# Side-chain swaps in a minibinder against a mycobacterial DUF3558 protein

The surface covered by the binder comprised several strands, a helix and neighbouring loops of a DUF3558 domain-containing protein from Mycobacteriaceae, and it mixed aromatic with charged side chains. All structures and binding outcomes described here were computed rather than measured.

Target sequence: MRRFASALVAVAAAATLSPAAHADDQLTTEACGWVHPDEAAVFLDGPATAEPIRTQLPELSCAYRAFDEPLGRRSLESDVRFADAFPWDAATTFRQVAEWPRATAVDGVGLEAVCTYEPNVTPPSTTLTVLLTGERIYRVTGSYVWRCETLKTFAELAIARIGR

Starting design, a helical minibinder of 72 residues: SRFRRFVRRLAEEYGLDIEELAAVDTPEDKRAVIARARGSGDLLRPRLYRDILNLQSPDNKRELRRLAREAR

In silico complex, binder last:
């Protein structure tokens, strides 16, 4: 009981709040629960809306937009791709991303992670791509330039709730 | 095949076809395909761009071209 309560207070609270039944229905909006809008607001320097974009397997995603961002268009998208989202498998997809000319390795999150900046798309974007266990890739993409360490902090919040 | 399902899902979501995706080669081709894509909002264009860039990996490009020939 006490080891159960001590070790499992955070995990047991999550388990009691999210029973394993009806996983498919819970997954349809789950992406916006991995990072709460109030938490995303800190990264966006202002109030943020959260909108589920991809709501069906094999990809779930949430878009966060600054409600009154003075620069406009500042946004983050948080997503998880599962096995059937990849042309071959998650590890192959991750390796292909890691080989992009501007990919920079990021330590201490997931199994491996790389940060990329793509200036040749409108808007330009910065993406942290994180390989997880179980044939999953987590991504967080920020519109325009973002520091890779800032995206790592965002990813850590999400991954703590997605599960490693 | 999983690759075929991936390409079909991508093409359907953005209103593209497999031949259009298989024909992408230059940076100009990438921009043109993204400009034609359905639902090209500020978050969708970076995501689509990255998916297209991933399809340019040699193994993916070979398989994509094979699927485009089969689709004729």
């Amino acid at each position: 009981m006490r080891r159960f309560a001590s070790a499992l207070v955070a995990v047991a609270a999550a388990a009691t709040l999210s029973p394993a039944a009806h996983a498919d229905d819970q997954l349809t909006t789950e992406a916006c629960g991995w990072v709460h809008p109030d938490e995303a607001a800190v990264f966006l320097d202002g109030p943020a809306t959260a909108e589920p974009i991809r709501t069906q397997l094999p990809e779930l995603s949430c878009a966060y937009r600054a409600f009154d961002e003075p620069l406009g268009r500042r946004s983050l998208e948080s997503d998880v791709r599962f096995a059937d989202a990849f042309p071959w498998d998650a590890a192959t997809t991750f390796r292909q991303v890691a080989e992009w000319p501007r990919a920079t390795a990021v330590d201490g999150v997931g199994l491996e992670a790389v940060c990329t900046y793509e200036p040749n798309v409108t808007p330009p974007s910065t993406t942290l791509t994180v390989l997880l266990t179980g044939e999953r890739i987590y991504r967080v993409t920020g519109s325009y330039v973002w520091r890779c360490e800032t995206l790592k902090t965002f990813a850590e919040l999400a991954i703590a709730r997605i599960g490693r | 095949s999983r690759f075929r399902r991936f390409v079909r899902r991508l093409a359907e979501e953005y209103g593209l076809d497999i031949e259009e995706l298989a024909a992408v080669d230059t940076p100009e081709d990438k921009r043109a395909v993204i400009a034609r894509a359905r639902g090209s909002g500020d978050l969708l264009r970076p995501r689509l761009y990255r998916d297209i860039l991933n399809l340019q990996s040699p193994d993916n490009k070979r398989e994509l071209r094979r699927l485009a020939r089969e689709a004729r």

1. Arg9Tyr with Arg45Asp appeared highly detrimental to predicted binding. In the starting binder, Arg9 hydrogen-bonded to the backbone of target Asp84, and Arg45 to that of target Thr122. The variant could not be placed reliably, leaving its contacts unknown, and the starting design remained the running best.

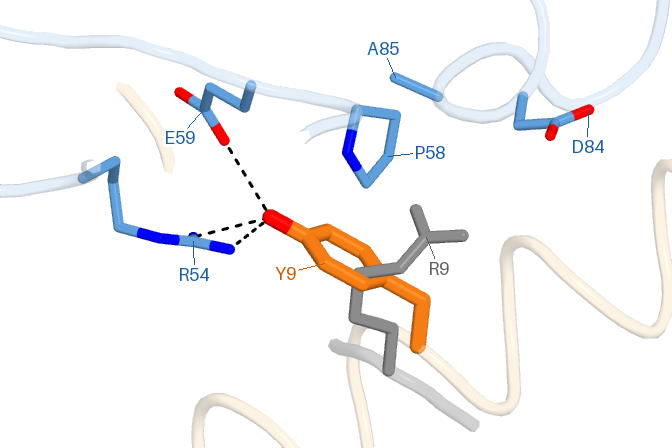
Arg9Tyr near target Pro58, Asp84 and Ala85, with the old side chain gray, the new one orange and target residues blue. The close-ups each come from a single predicted structure, whose polar contacts are dashed; the text goes by what most predictions agree on, which may be fewer bonds.

2. For Phe6Pro with Glu63Gln, the computed call was far worse. Binder Phe6 had rested on target Ala85, Phe86 and Pro87, and binder Glu63 on target Trp88. Proline may have disrupted the first helix, although no dependable pose emerged.

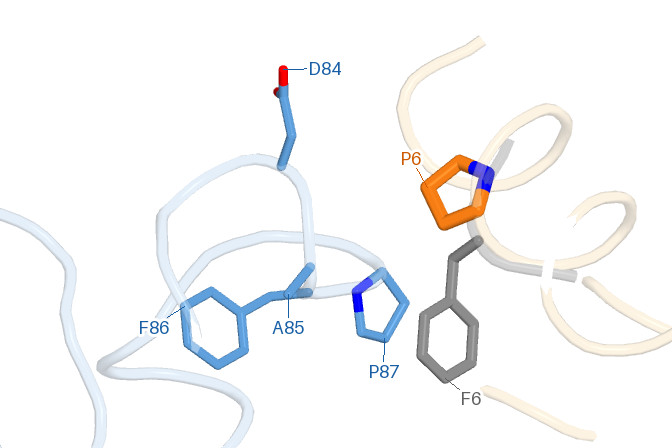
Phe6Pro, laid onto the earlier pose, beside target Ala85, Phe86 and Pro87.

3. The Glu13Ser and Arg50Asp variant was expected to bind on par with the running best and was not kept. Ser13 gave up a salt bridge to target Arg54. Asp50 lost hydrogen bonds to target Ser125 and Thr127 but still touched Trp100, suggesting that these polar links were dispensable.

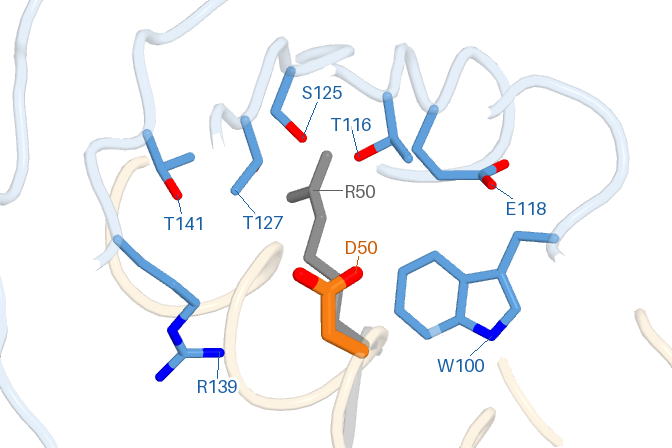
Arg50Asp among target Trp100, Ser125 and Thr127.

4. After Phe3Lys, Leu43Asn and Asn60Thr, the binder was predicted to hold the target far more loosely. The original residues had engaged, respectively, target Pro87 and Trp88, Ala63 and Arg65, and Trp88 and Gln96. Lost hydrophobic packing was a plausible cause, but the pose was uncertain and no swap was isolated.

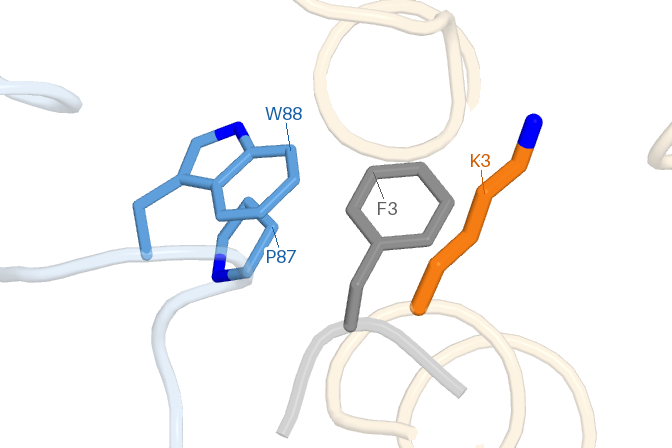
Phe3Lys, superimposed on the earlier pose, beside target Pro87 and Trp88.

5. Arg50Phe with Asp59Glu appeared beneficial to modelled binding, and both were carried forward. In the fourth helix, Phe50 traded hydrogen bonds for packing against target Val97, Trp100 and Arg139. Binder Glu59, in the fifth helix, reached a salt bridge with target Arg95. The pose also shifted, pairing binder Asp51 with target Arg81, so the gain had several possible sources.

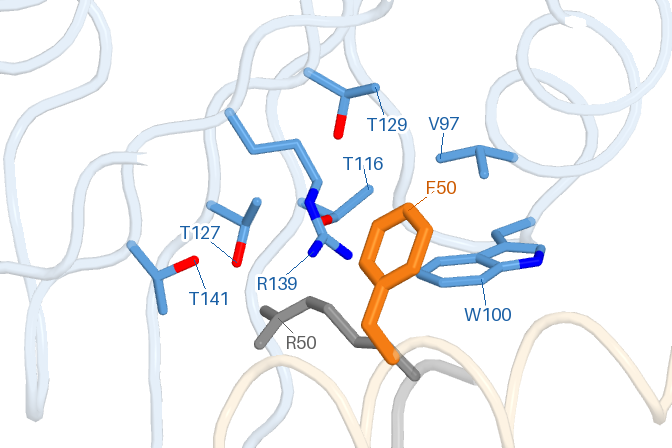
Arg50Phe with target Val97, Trp100 and Arg139.

6. The prediction for Phe6His with Asn60Tyr was far worse than for the new running best. His6 still lay against target Phe86 and Pro87, while Tyr60 replaced hydrogen bonds to target Trp88 and Gln96 with broad packing and a bond to Thr93. These contacts did not readily explain the loss.

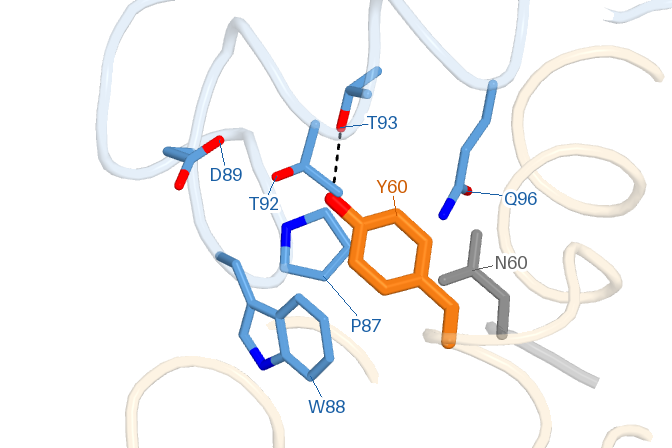
Asn60Tyr with target Trp88, Thr93 and Gln96.

7. The variant combining Arg9His, Pro46Leu and Glu59Ser was expected to bind more weakly. His9 lost the backbone bond to target Asp84, and Ser59 the salt bridge to target Arg95, while Leu46 touched target Val121 instead of Glu77. The missing polar links may have outweighed any new packing.

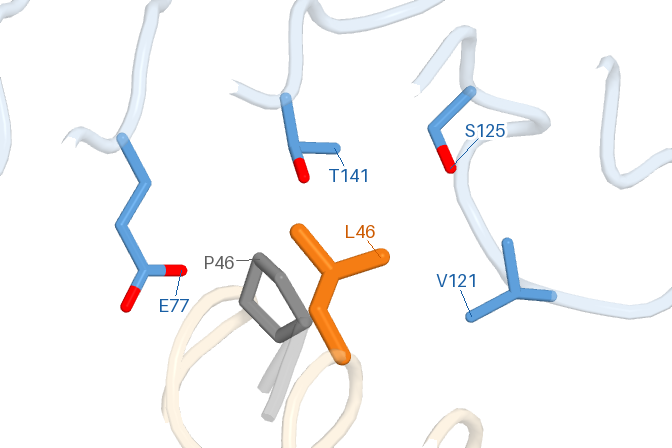
Pro46Leu among target Glu77, Val121 and Thr141.

8. After Phe3Glu and Tyr14Arg, the modelled grip was far looser, with no trustworthy pose. Binder Tyr14 had only grazed target Arg54, whereas Phe3 had lain against target Pro87 and Trp88. A carboxylate probably suited those rings poorly, though repulsion between the arginines could also have contributed.

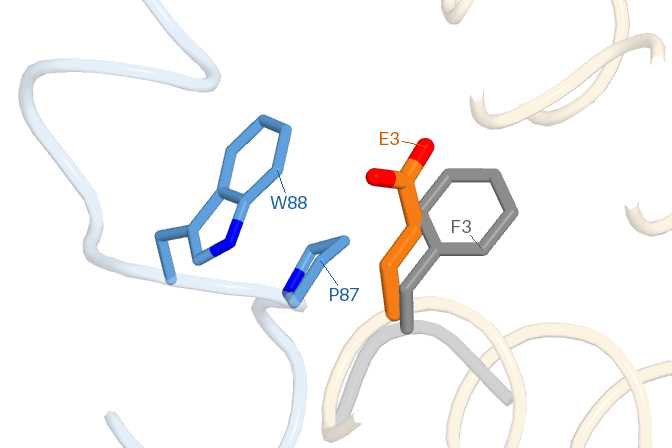
Phe3Glu beside target Pro87 and Trp88.

9. Phe3Leu with Asn54Trp appeared strongly detrimental in the prediction. Trp54 spread across target Pro87, Trp88, Thr93 and Gln96, but binder Leu3 and Arg2 both lost touch with Trp88. Either the smaller leucine or the bulky tryptophan may have unseated the first helix.

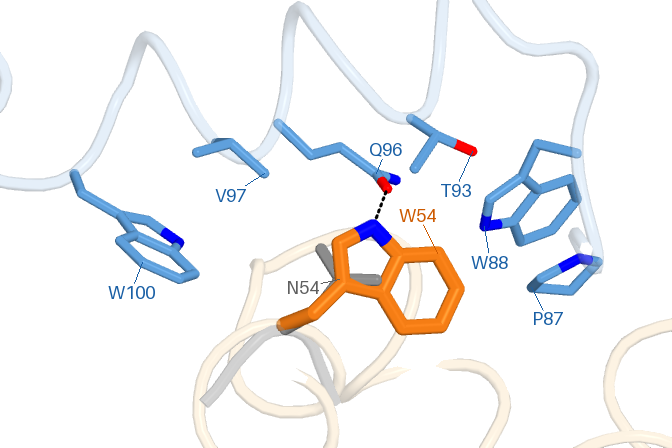
Asn54Trp with target Pro87, Trp88, Thr93 and Gln96.

10. For Asn60Ser, the computed call was better, and the swap was retained. Serine kept the hydrogen bond to target Trp88 and released that to Gln96. The binder shifted, bringing its Arg9 against target Pro58 and its Asp42 into a hydrogen bond with target Ser75. The shorter side chain presumably allowed a more favourable seating.

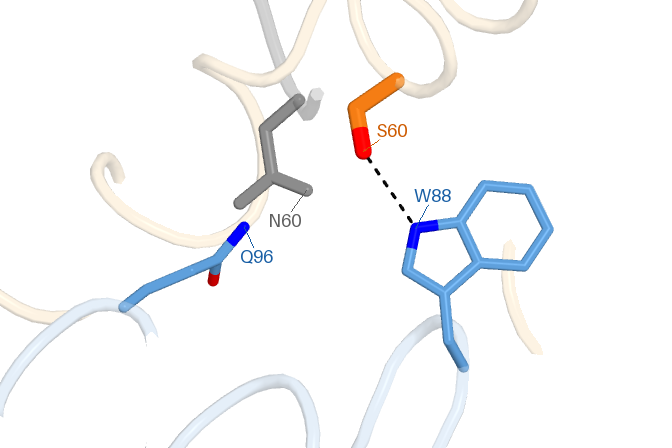
Asn60Ser with target Trp88 and Gln96.

11. The Asp51Glu variant was predicted to match the running best and was set aside. Both acids formed salt bridges with target Arg54 and Arg81. The longer one also approached the like charge of target Glu59, without evident net cost.

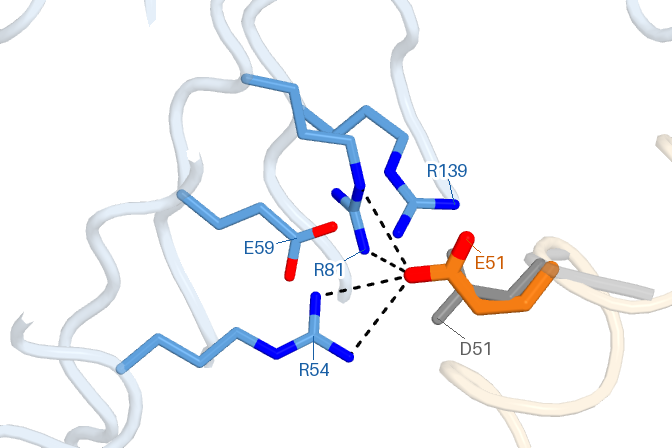
Asp51Glu among target Arg54, Glu59 and Arg81.

12. After Glu13Thr and Asp42Pro, the binder was expected to hold on about as tightly, and neither was kept. Salt bridges to target Arg54 and Arg65 gave way to packing against the same residues, suggesting that neither charge pair was essential.

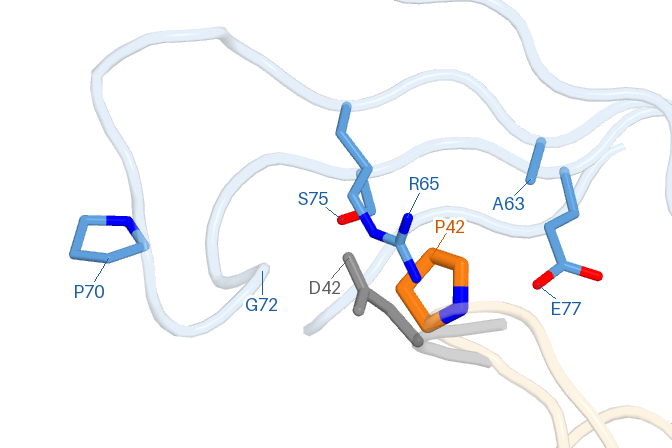
Asp42Pro near target Ala63, Arg65 and Ser75.

13. Pro27Glu, Phe50Gln and Asn54Leu together appeared beneficial to computed binding and entered the running best. Gln50 stayed against target Trp100 while adding hydrogen bonds to Thr127, Arg139 and Thr141. Leu54 surrendered a hydrogen bond to target Thr93 but extended nonpolar packing to Trp100. Glu27 merely brushed target Asn120, making the other swaps likelier contributors, though neither was isolated.

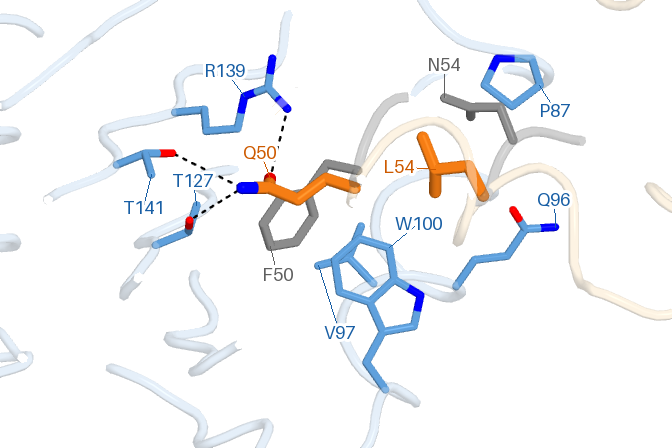
Phe50Gln and Asn54Leu with target Pro87, Trp100, Thr127, Arg139 and Thr141.

14. For Glu27Asp, the prediction was no real difference, so Glu27 stayed. The shorter acid made no persistent target contact, consistent with a peripheral role for this third-helix position.

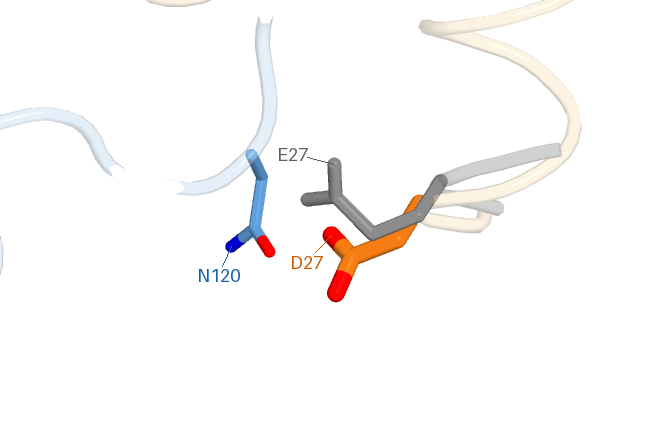
Glu27Asp with target Asn120.

15. The Arg45Ser, Asp51Glu and Ser57Ala variant was expected to bind comparably and was not adopted. Binder position 45 remained marginal, Glu51 added a salt bridge to target Arg139, and Ala57 touched target Gln96 without hydrogen bonding. Binder Arg47 lost salt bridges to target Glu59 and Asp79, so gains and losses may have cancelled.

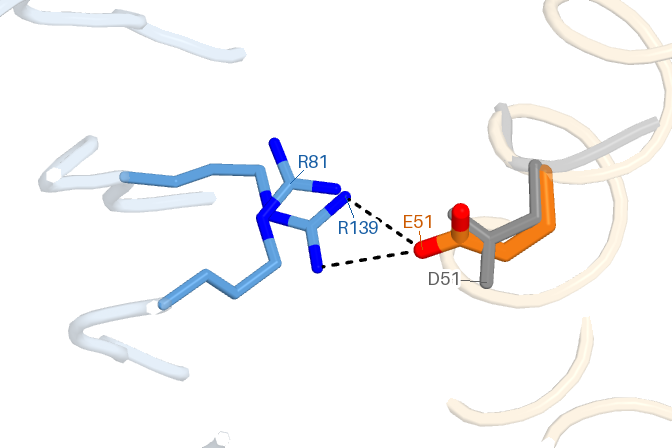
Asp51Glu with target Arg81 and Arg139.

16. After Gln50Arg, the modelled hold was about as tight, and Gln50 was kept. Arginine likewise lay against target Trp100 and Thr127, hydrogen-bonding to Ser125 and Thr127. Since the starting residue served about equally well, glutamine's bonds to target Arg139 and Thr141 seemed replaceable.

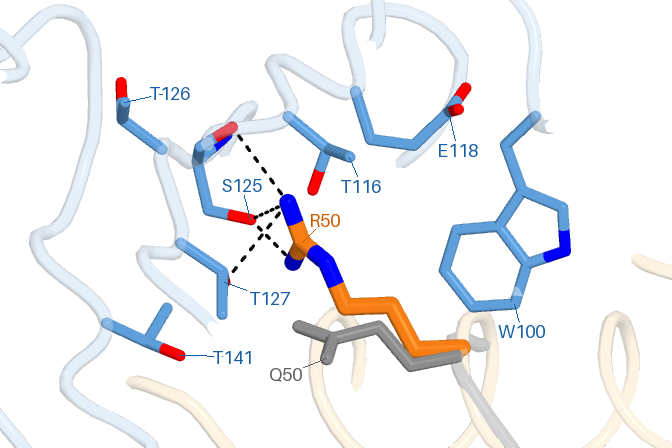
Gln50Arg among target Trp100, Ser125 and Thr127.

17. Phe6Asp appeared severely detrimental to predicted binding and was discarded. Asp6 still touched target Ala85 and Phe86 but no longer Pro87, and binder Arg2 lost links to target Asp84, Pro87 and Trp88. This lone swap suggested that the phenyl ring helped seat the first helix on the target loop, as a small charged group could not.

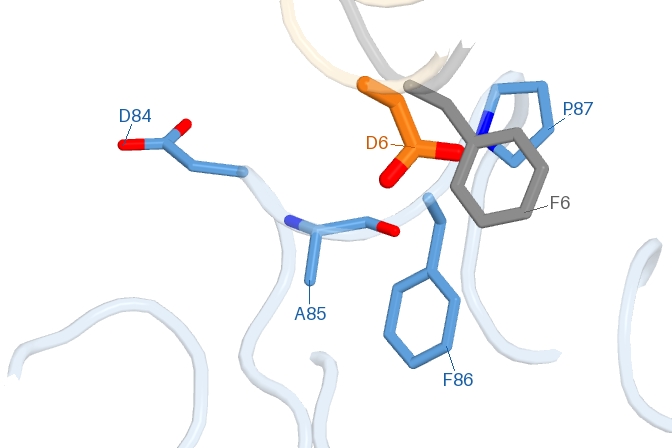
Phe6Asp beside target Asp84, Ala85, Phe86 and Pro87.

The best design overall was variant 13, which differed from the start by Pro27Glu, Arg50Gln, Asn54Leu, Asp59Glu and Asn60Ser. Its predicted binding was far better than that of the starting design, and its interface was modelled with confidence.

Final sequence: SRFRRFVRRLAEEYGLDIEELAAVDTEEDKRAVIARARGSGDLLRPRLYQDILLLQSPESKRELRRLAREAR

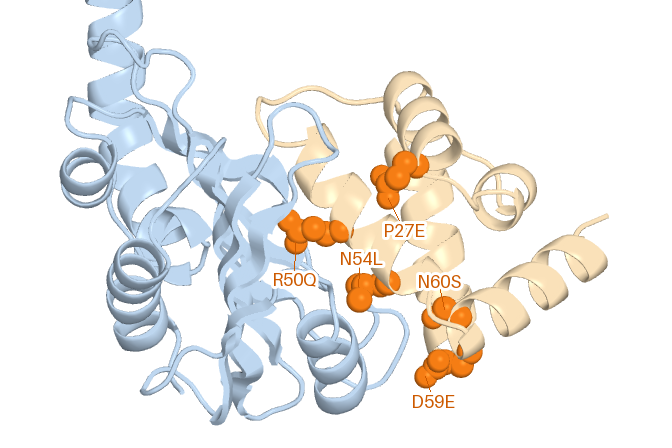
The final complex, with the target pale blue, the binder pale orange and side chains that differ from the start as orange spheres.

The predictions favoured, above all, a binder that covered the target loop from Asp84 to Trp88 with Phe3 and Phe6, flanked by Arg2, Arg5 and Arg9. The evidence was direct for Phe6, whereas Phe3 changed only alongside other residues. A small hydrogen-bonding serine at binder position 60 suited target Trp88. The best design also placed an aliphatic Leu54 and a long polar residue at position 50, where glutamine and arginine were comparable, against target Trp100. On the strands, binder Arg47 met target Glu59, Glu77 and Asp79, although it was never varied, and either acid at binder position 51 complemented target Arg81.

Binder positions 13, 27, 42 and 57 tolerated the swaps tried. The predictions argued against replacing either interface phenylalanine, most clearly with an acid at position 6. Bulky aromatics at positions 54 and 60 remained suspect, but were tried only together with the loss of one of those rings.